Scientist: A phenylalanine in the last helix stands out at this site on our target, a PemK/MazF family toxin from a type II toxin-antitoxin system of Clostridia.

The target sequence is: SKKPPLQNQRFKWWEHVTTNKHRQVLHGQIWFCDLGYNIGTEKNKMRPVLVMSNNKINNSEKVVVVCITDAKGKVNARCLPIQDSWFLLYSDTEDEEKQVISGRTIPASMHTYEFLDKDSMIQCEEIRAVSKARLDANRGCIGTLTPEDFNLVKGKFKRAYNL

The starting minibinder, 90 residues long, is: DEDDSYEQLEQLFLFIFVEFLFDEDNLDGDIDPEKIEEMLDEIEDITNDYKENYGPDSPSEVLDEFIDLLKEAFPDNSEKLDDFLEEVRQ

Modelled complex:
């Protein structure tokens, strides 16, 4: 609209949108994100997401992410994800309630992520386009996948759609 | 059963968009960030409109509409897009 905003509220909103558009969000980063799924509660439910979109897309006000959720209950007895499109992320938590399997031993070949409070699962099929405004600016980027893990995730992402 | 196909359709569109734009060989030149944002908005609008106004009997028509939007937005990549999407449709 060409009309000036009503007093300071619309002007401040426009400043907020412009600032979020220019916030740097990079391919492979993990952010907390307000997915807006829990209607009817006062609690904002922020969930970690992995930025899958490349940095050309990330220059816009939107990014494309995949969801990260609790890994508990999502592996077989050999501690392998039960869906081909899922990728397990180990945290360094000693709290067995937050481990994918209580008392699990992390394989020496697997990286542990200190920024995760619990063992977590990337669900590559849970792809979402979200505004950068939904990303938690106060925490910022909480971490980045190692290049080795991100390459494996990209492989699972492509195979989920037979590519 | 049919509700799952609507969610899968939106996820497929986002996957195509992201993988098409991820592959540097599929994208030539500078890409306008506003056009990218518009395409992401259109994906949401197309799938929401389909879920609300059409039945599961027309998913191929919605896919064709999405393909047409991609070709209009990125006309230099139409052949690569056709090759890519033919493989996904199987």

Colleague: Every structure and binding effect we discuss is inferred by computation, not measured.

Scientist: What does L12→D + L14→W + L40→I do to the binder?

Colleague: L12 and L14 sit in helix 1 and L40 in helix 2, with no assignable partners because the start has no reliable placement on the target. The mutant scores below the start. It is also unplaced, so contacts offer no explanation.

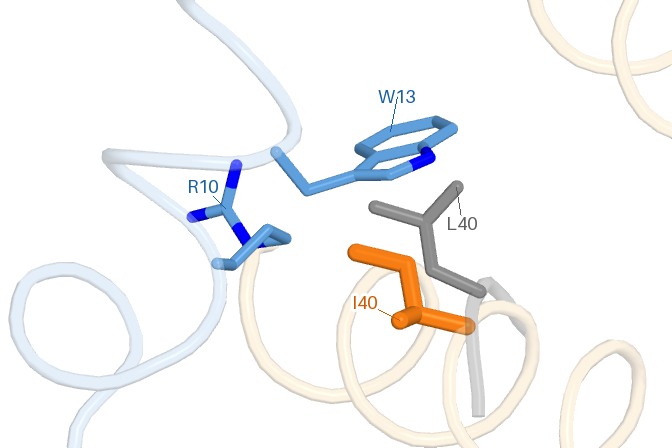
L40→I near target R10 and W13, with the old binder overlaid on the new pose, the old side chain gray, the new orange and target residues blue. Throughout, dashed lines are the polar contacts of just the one model drawn; the text counts only contacts that most of the models share.

Scientist: And F22→Q + L40→E + F84→Y?

Colleague: These hydrophobic residues of helices 1, 2 and 4 have no known partners either. Predicted affinity falls. No clear pose emerges, and the added polarity may disturb the binder's own packing.

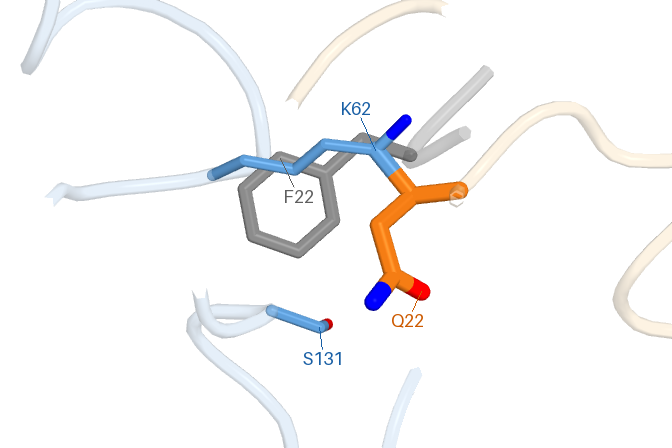
F22→Q, overlaid near target K62 and S131.

Scientist: What about F17→L + L40→M + D41→P?

Colleague: F17 is in helix 1 and the others in helix 2, again without defined contacts. The predicted effect is negative. Placement stays uncertain, and proline could distort helix 2.

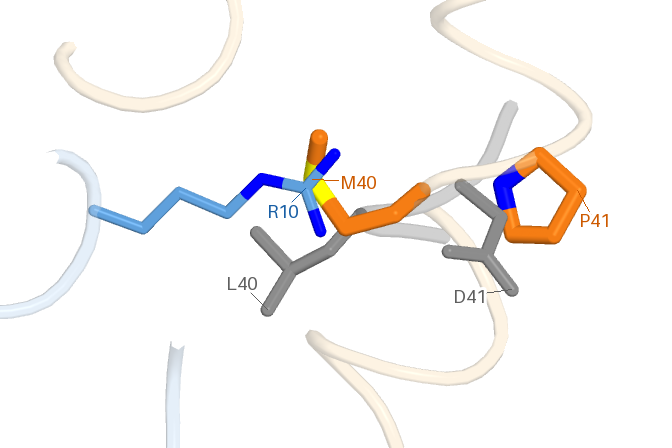
L40→M + D41→P, overlaid near target R10.

Scientist: How does L12→P + L14→D fare?

Colleague: Neither leucine has an established partner. The mutant is predicted to bind worse and remains unplaced. Proline and aspartate are poor helix formers, which may matter.

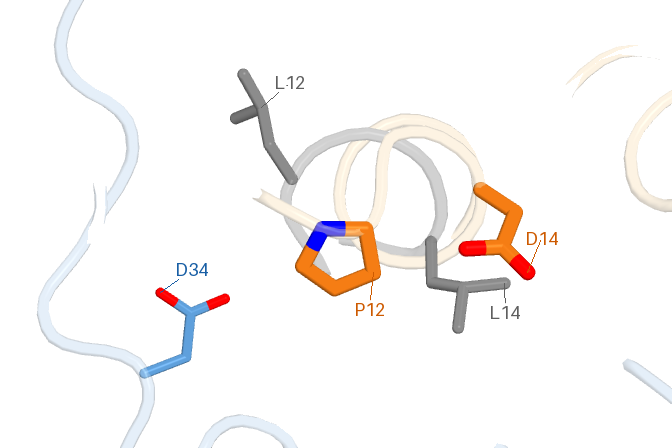
L12→P + L14→D, overlaid near target D34.

Scientist: And L12→A + I36→Q + E44→R?

Colleague: I36 and E44 lie in helix 2, their contacts as unknown as those of L12. This scores below the start, with no trustworthy pose to show why.

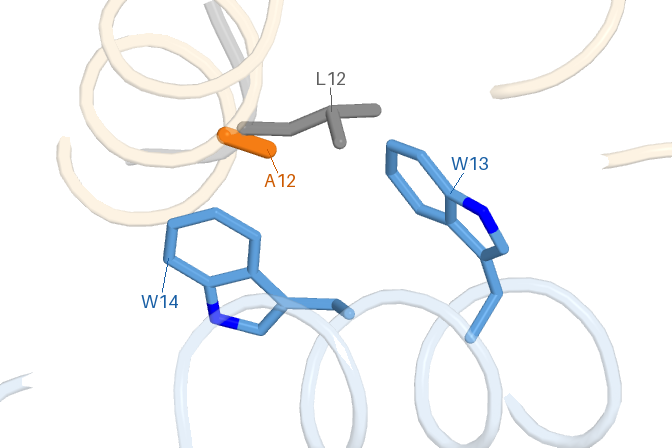
L12→A, overlaid near target W13 and W14.

Scientist: What about E19→V + E24→D + L40→Y?

Colleague: They span helix 1, the following loop and helix 2, without defined partners. Predicted affinity rises, making this the current lead. A pose appears: V19 rests on target F157, D24 hydrogen-bonds to target N54, and Y40 lies against target K62, V64 and A129. Valine plausibly suits an aromatic neighbor better than glutamate, and tyrosine offers a broad packing surface, but their contributions cannot be separated.

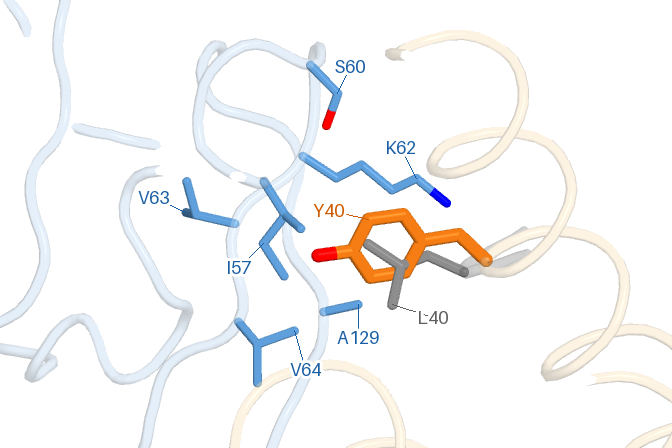
L40→Y among target I57, K62, V64 and A129.

Scientist: On that background, L12→I + I31→F?

Colleague: L12 leans on target Y161, while loop residue I31 grazes target K56 and I57. The mutant is predicted to bind more weakly. Its placement becomes uncertain, perhaps from beta-branching in the helix or bulk in the loop.

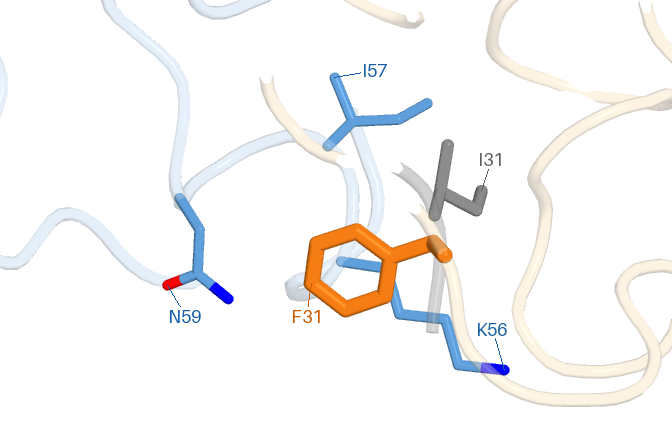
I31→F beside target K56, I57 and N59.

Scientist: And Q8→F + Q11→Y + F22→L, all in helix 1?

Colleague: Q8 brushes target Y161, Q11 contacts target I127, and F22 meets target I57 while its backbone hydrogen-bonds to target N54. Predicted affinity falls sharply. No dependable pose remains. The new rings may crowd the interface, or leucine may fill too little space.

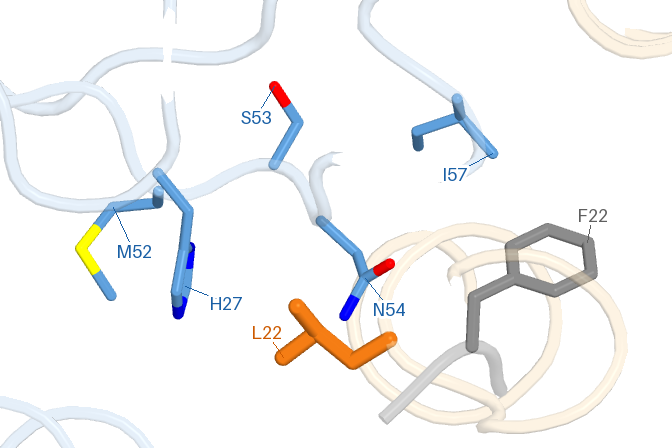
F22→L, overlaid on the earlier pose near target H27, M52, N54 and I57.

Scientist: What does E44→W + F84→M do?

Colleague: E44 just reaches target K62, and F84 has no lasting target contact. The predicted effect is strongly negative. The pose is no longer reliable, possibly because an acid near lysine is gone or the binder's core changes.

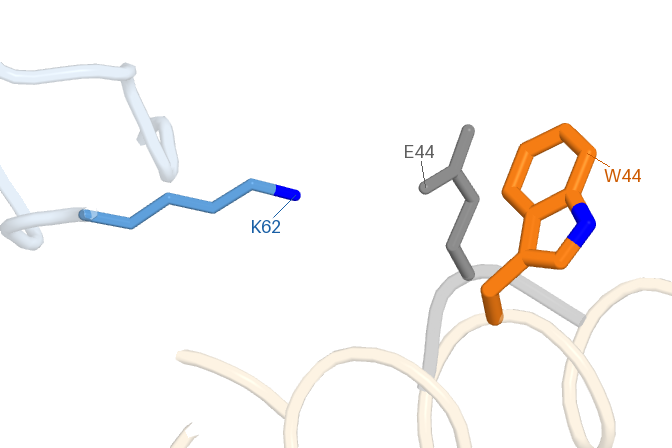
E44→W beside target K62.

Scientist: And F15→A?

Colleague: F15, in helix 1, presses against target F157, K158 and Y161. The mutant is predicted to bind much more tightly and becomes the current lead. Alanine still touches F157 and Y161. Binder Q11 gains a hydrogen bond to the backbone of target I127, L14 reaches target V64, and I16 reaches target L163. The ring probably held the helix away, and a methyl group lets it settle.

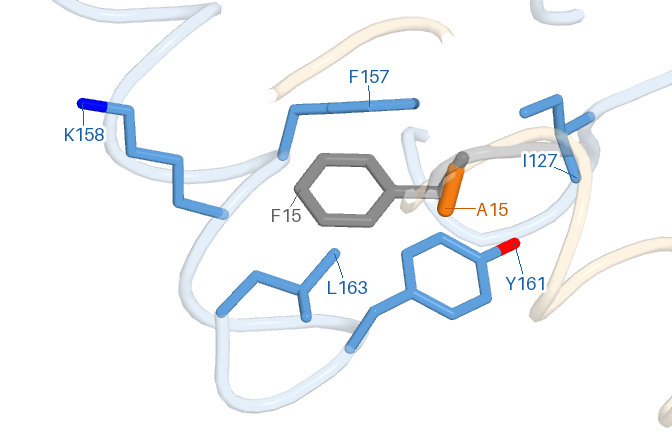
F15→A facing target F157, K158 and Y161.

Scientist: What about F22→W?

Colleague: F22 now nestles among target H27, M52, K154, F157 and K158. Predicted affinity is about unchanged, so the current lead keeps phenylalanine. Tryptophan retains those neighbors and hydrogen-bonds to the M52 backbone. Binder P33 gains target S60, but L14 loses target V64, so the changes may cancel.

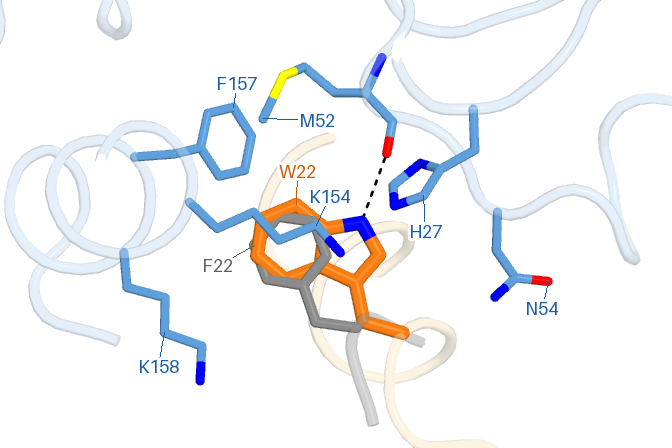
F22→W among target H27, M52, K154, F157 and K158.

Scientist: How about L21→D + E37→L?

Colleague: L21, in helix 1, contacts target I57 and hydrogen-bonds through its backbone to target N54. E37, in helix 2, touches target S60 and hydrogen-bonds to the backbone of target E61. The mutant scores far below the current lead and cannot be placed reliably. Aspartate likely suits I57 poorly, and leucine's side chain cannot hydrogen-bond.

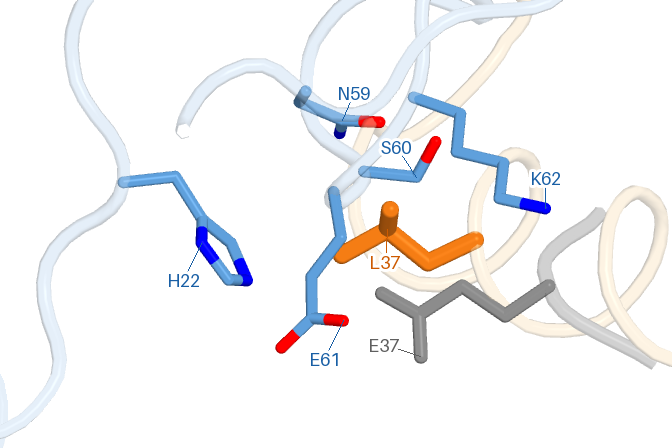
E37→L, overlaid on the earlier pose near target S60, E61 and K62.

Scientist: And Q11→N + F17→I?

Colleague: Q11 touches target I127 and Y161 and hydrogen-bonds to the I127 backbone, while F17 lies on target I57. This mutant is predicted to bind better and becomes the current lead. N11 keeps only the packing against I127, I17 merely skims I57, and binder L12 loosens from Y161. These thinner contacts do not explain the gain.

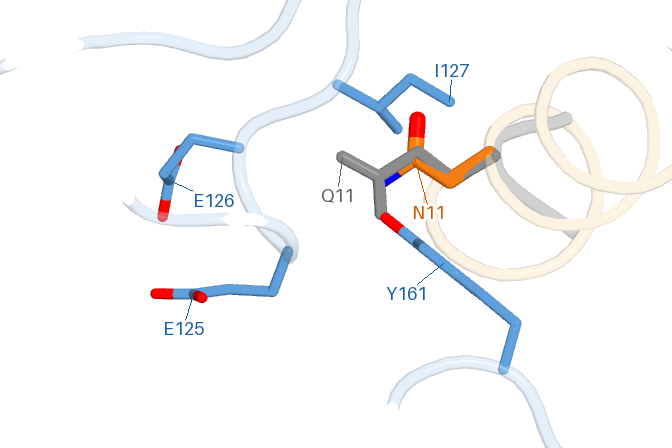
Q11→N near target E125, I127 and Y161.

Scientist: What does L12→N + F22→W do?

Colleague: L12 lightly touches target Y161, and F22 occupies its pocket by target M52 and F157. Predicted affinity falls. N12 still grazes Y161, and W22 again adds its hydrogen bond to M52. Since tryptophan alone is neutral on the previous lead, suspicion rests on asparagine, which may destabilize helix 1.

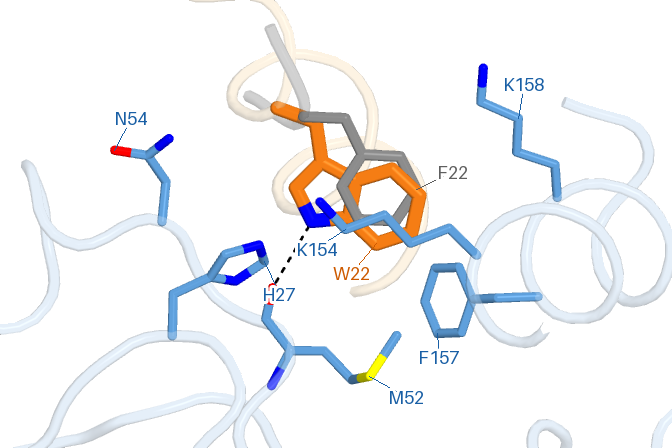
F22→W near target H27, M52, N54 and F157.

Scientist: And L12→N + F22→W + E37→L?

Colleague: L12 and F22 start as before. E37 now forms a salt bridge with target K21, besides contacting target S60 and E61. The mutant is predicted to bind far worse than the current lead. N12 and W22 repeat their contacts, while L37 lies against target E61 and K62 without the salt bridge or backbone hydrogen bond. Binder D41 replaces E44 as the salt-bridge partner of K62, and L21 loses its packing against target N54. Only E37→L distinguishes this from the previous mutant, so losing glutamate's polar contacts probably explains the extra drop.

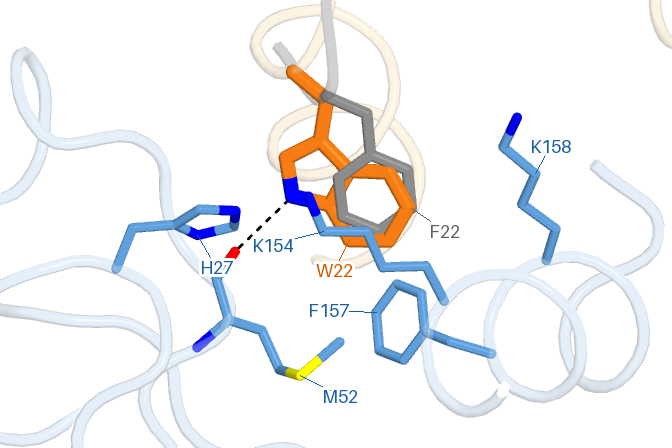
F22→W beside target H27, M52, K154, F157 and K158.

Scientist: What about D3→E + D23→E?

Colleague: Neither D3 in helix 1 nor D23 in the loop consistently touches the target. The predicted effect is neutral, and the current lead stays. Both glutamates also lack steady contacts, which likely explains the tolerance, although the backbone of binder D24 gains a hydrogen bond to target K56.

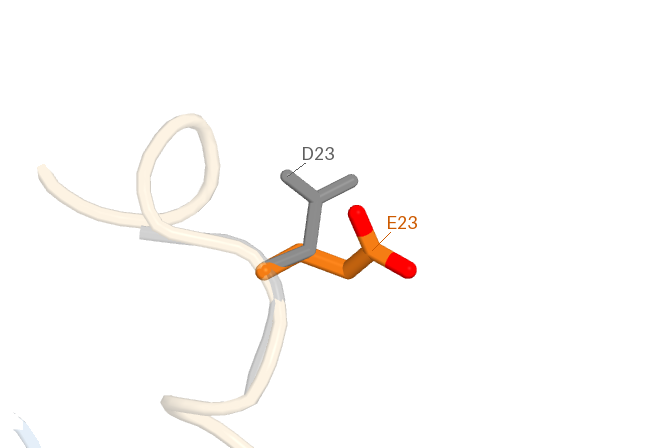
D23→E, with no target residue close enough to draw.

Scientist: Which design is best overall?

Colleague: The one carrying Q11→N + F15→A + F17→I + E19→V + E24→D + L40→Y. It scores far above the start and has a confidently modelled interface.

Its sequence is: DEDDSYEQLENLFLAIIVVFLFDDDNLDGDIDPEKIEEMYDEIEDITNDYKENYGPDSPSEVLDEFIDLLKEAFPDNSEKLDDFLEEVRQ

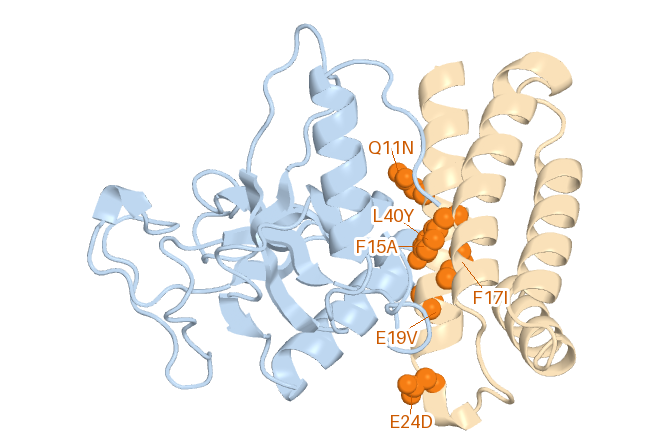
The whole final complex, with the target pale blue, the binder pale orange and side chains that differ from the start as orange spheres.

Scientist: So what does this target want from a binder?

Colleague: The predictions favor a hydrophobic helix seated against target F157, with a small residue at binder position 15 as the clearest lesson. Around it, binder L14, I16, V18 and V19 cover target M52, V64, I127, F157 and L163, with N11 also against I127. An aromatic at 22, phenylalanine or tryptophan, fills the pocket by target H27 and M52, while binder L21 meets target N54 and I57.

On helix 2, they favor glutamate at 37, pairing with target K21 and the E61 backbone. Binder Y40 against target V64 and A129, and E44 opposite target K62, also look useful, though neither is varied alone. The predictions argue against a bulky ring at 15 or leucine at 37 and, less certainly, against aspartate at 21, nonaromatic residues at 22 and poor helix formers at 12 or 14.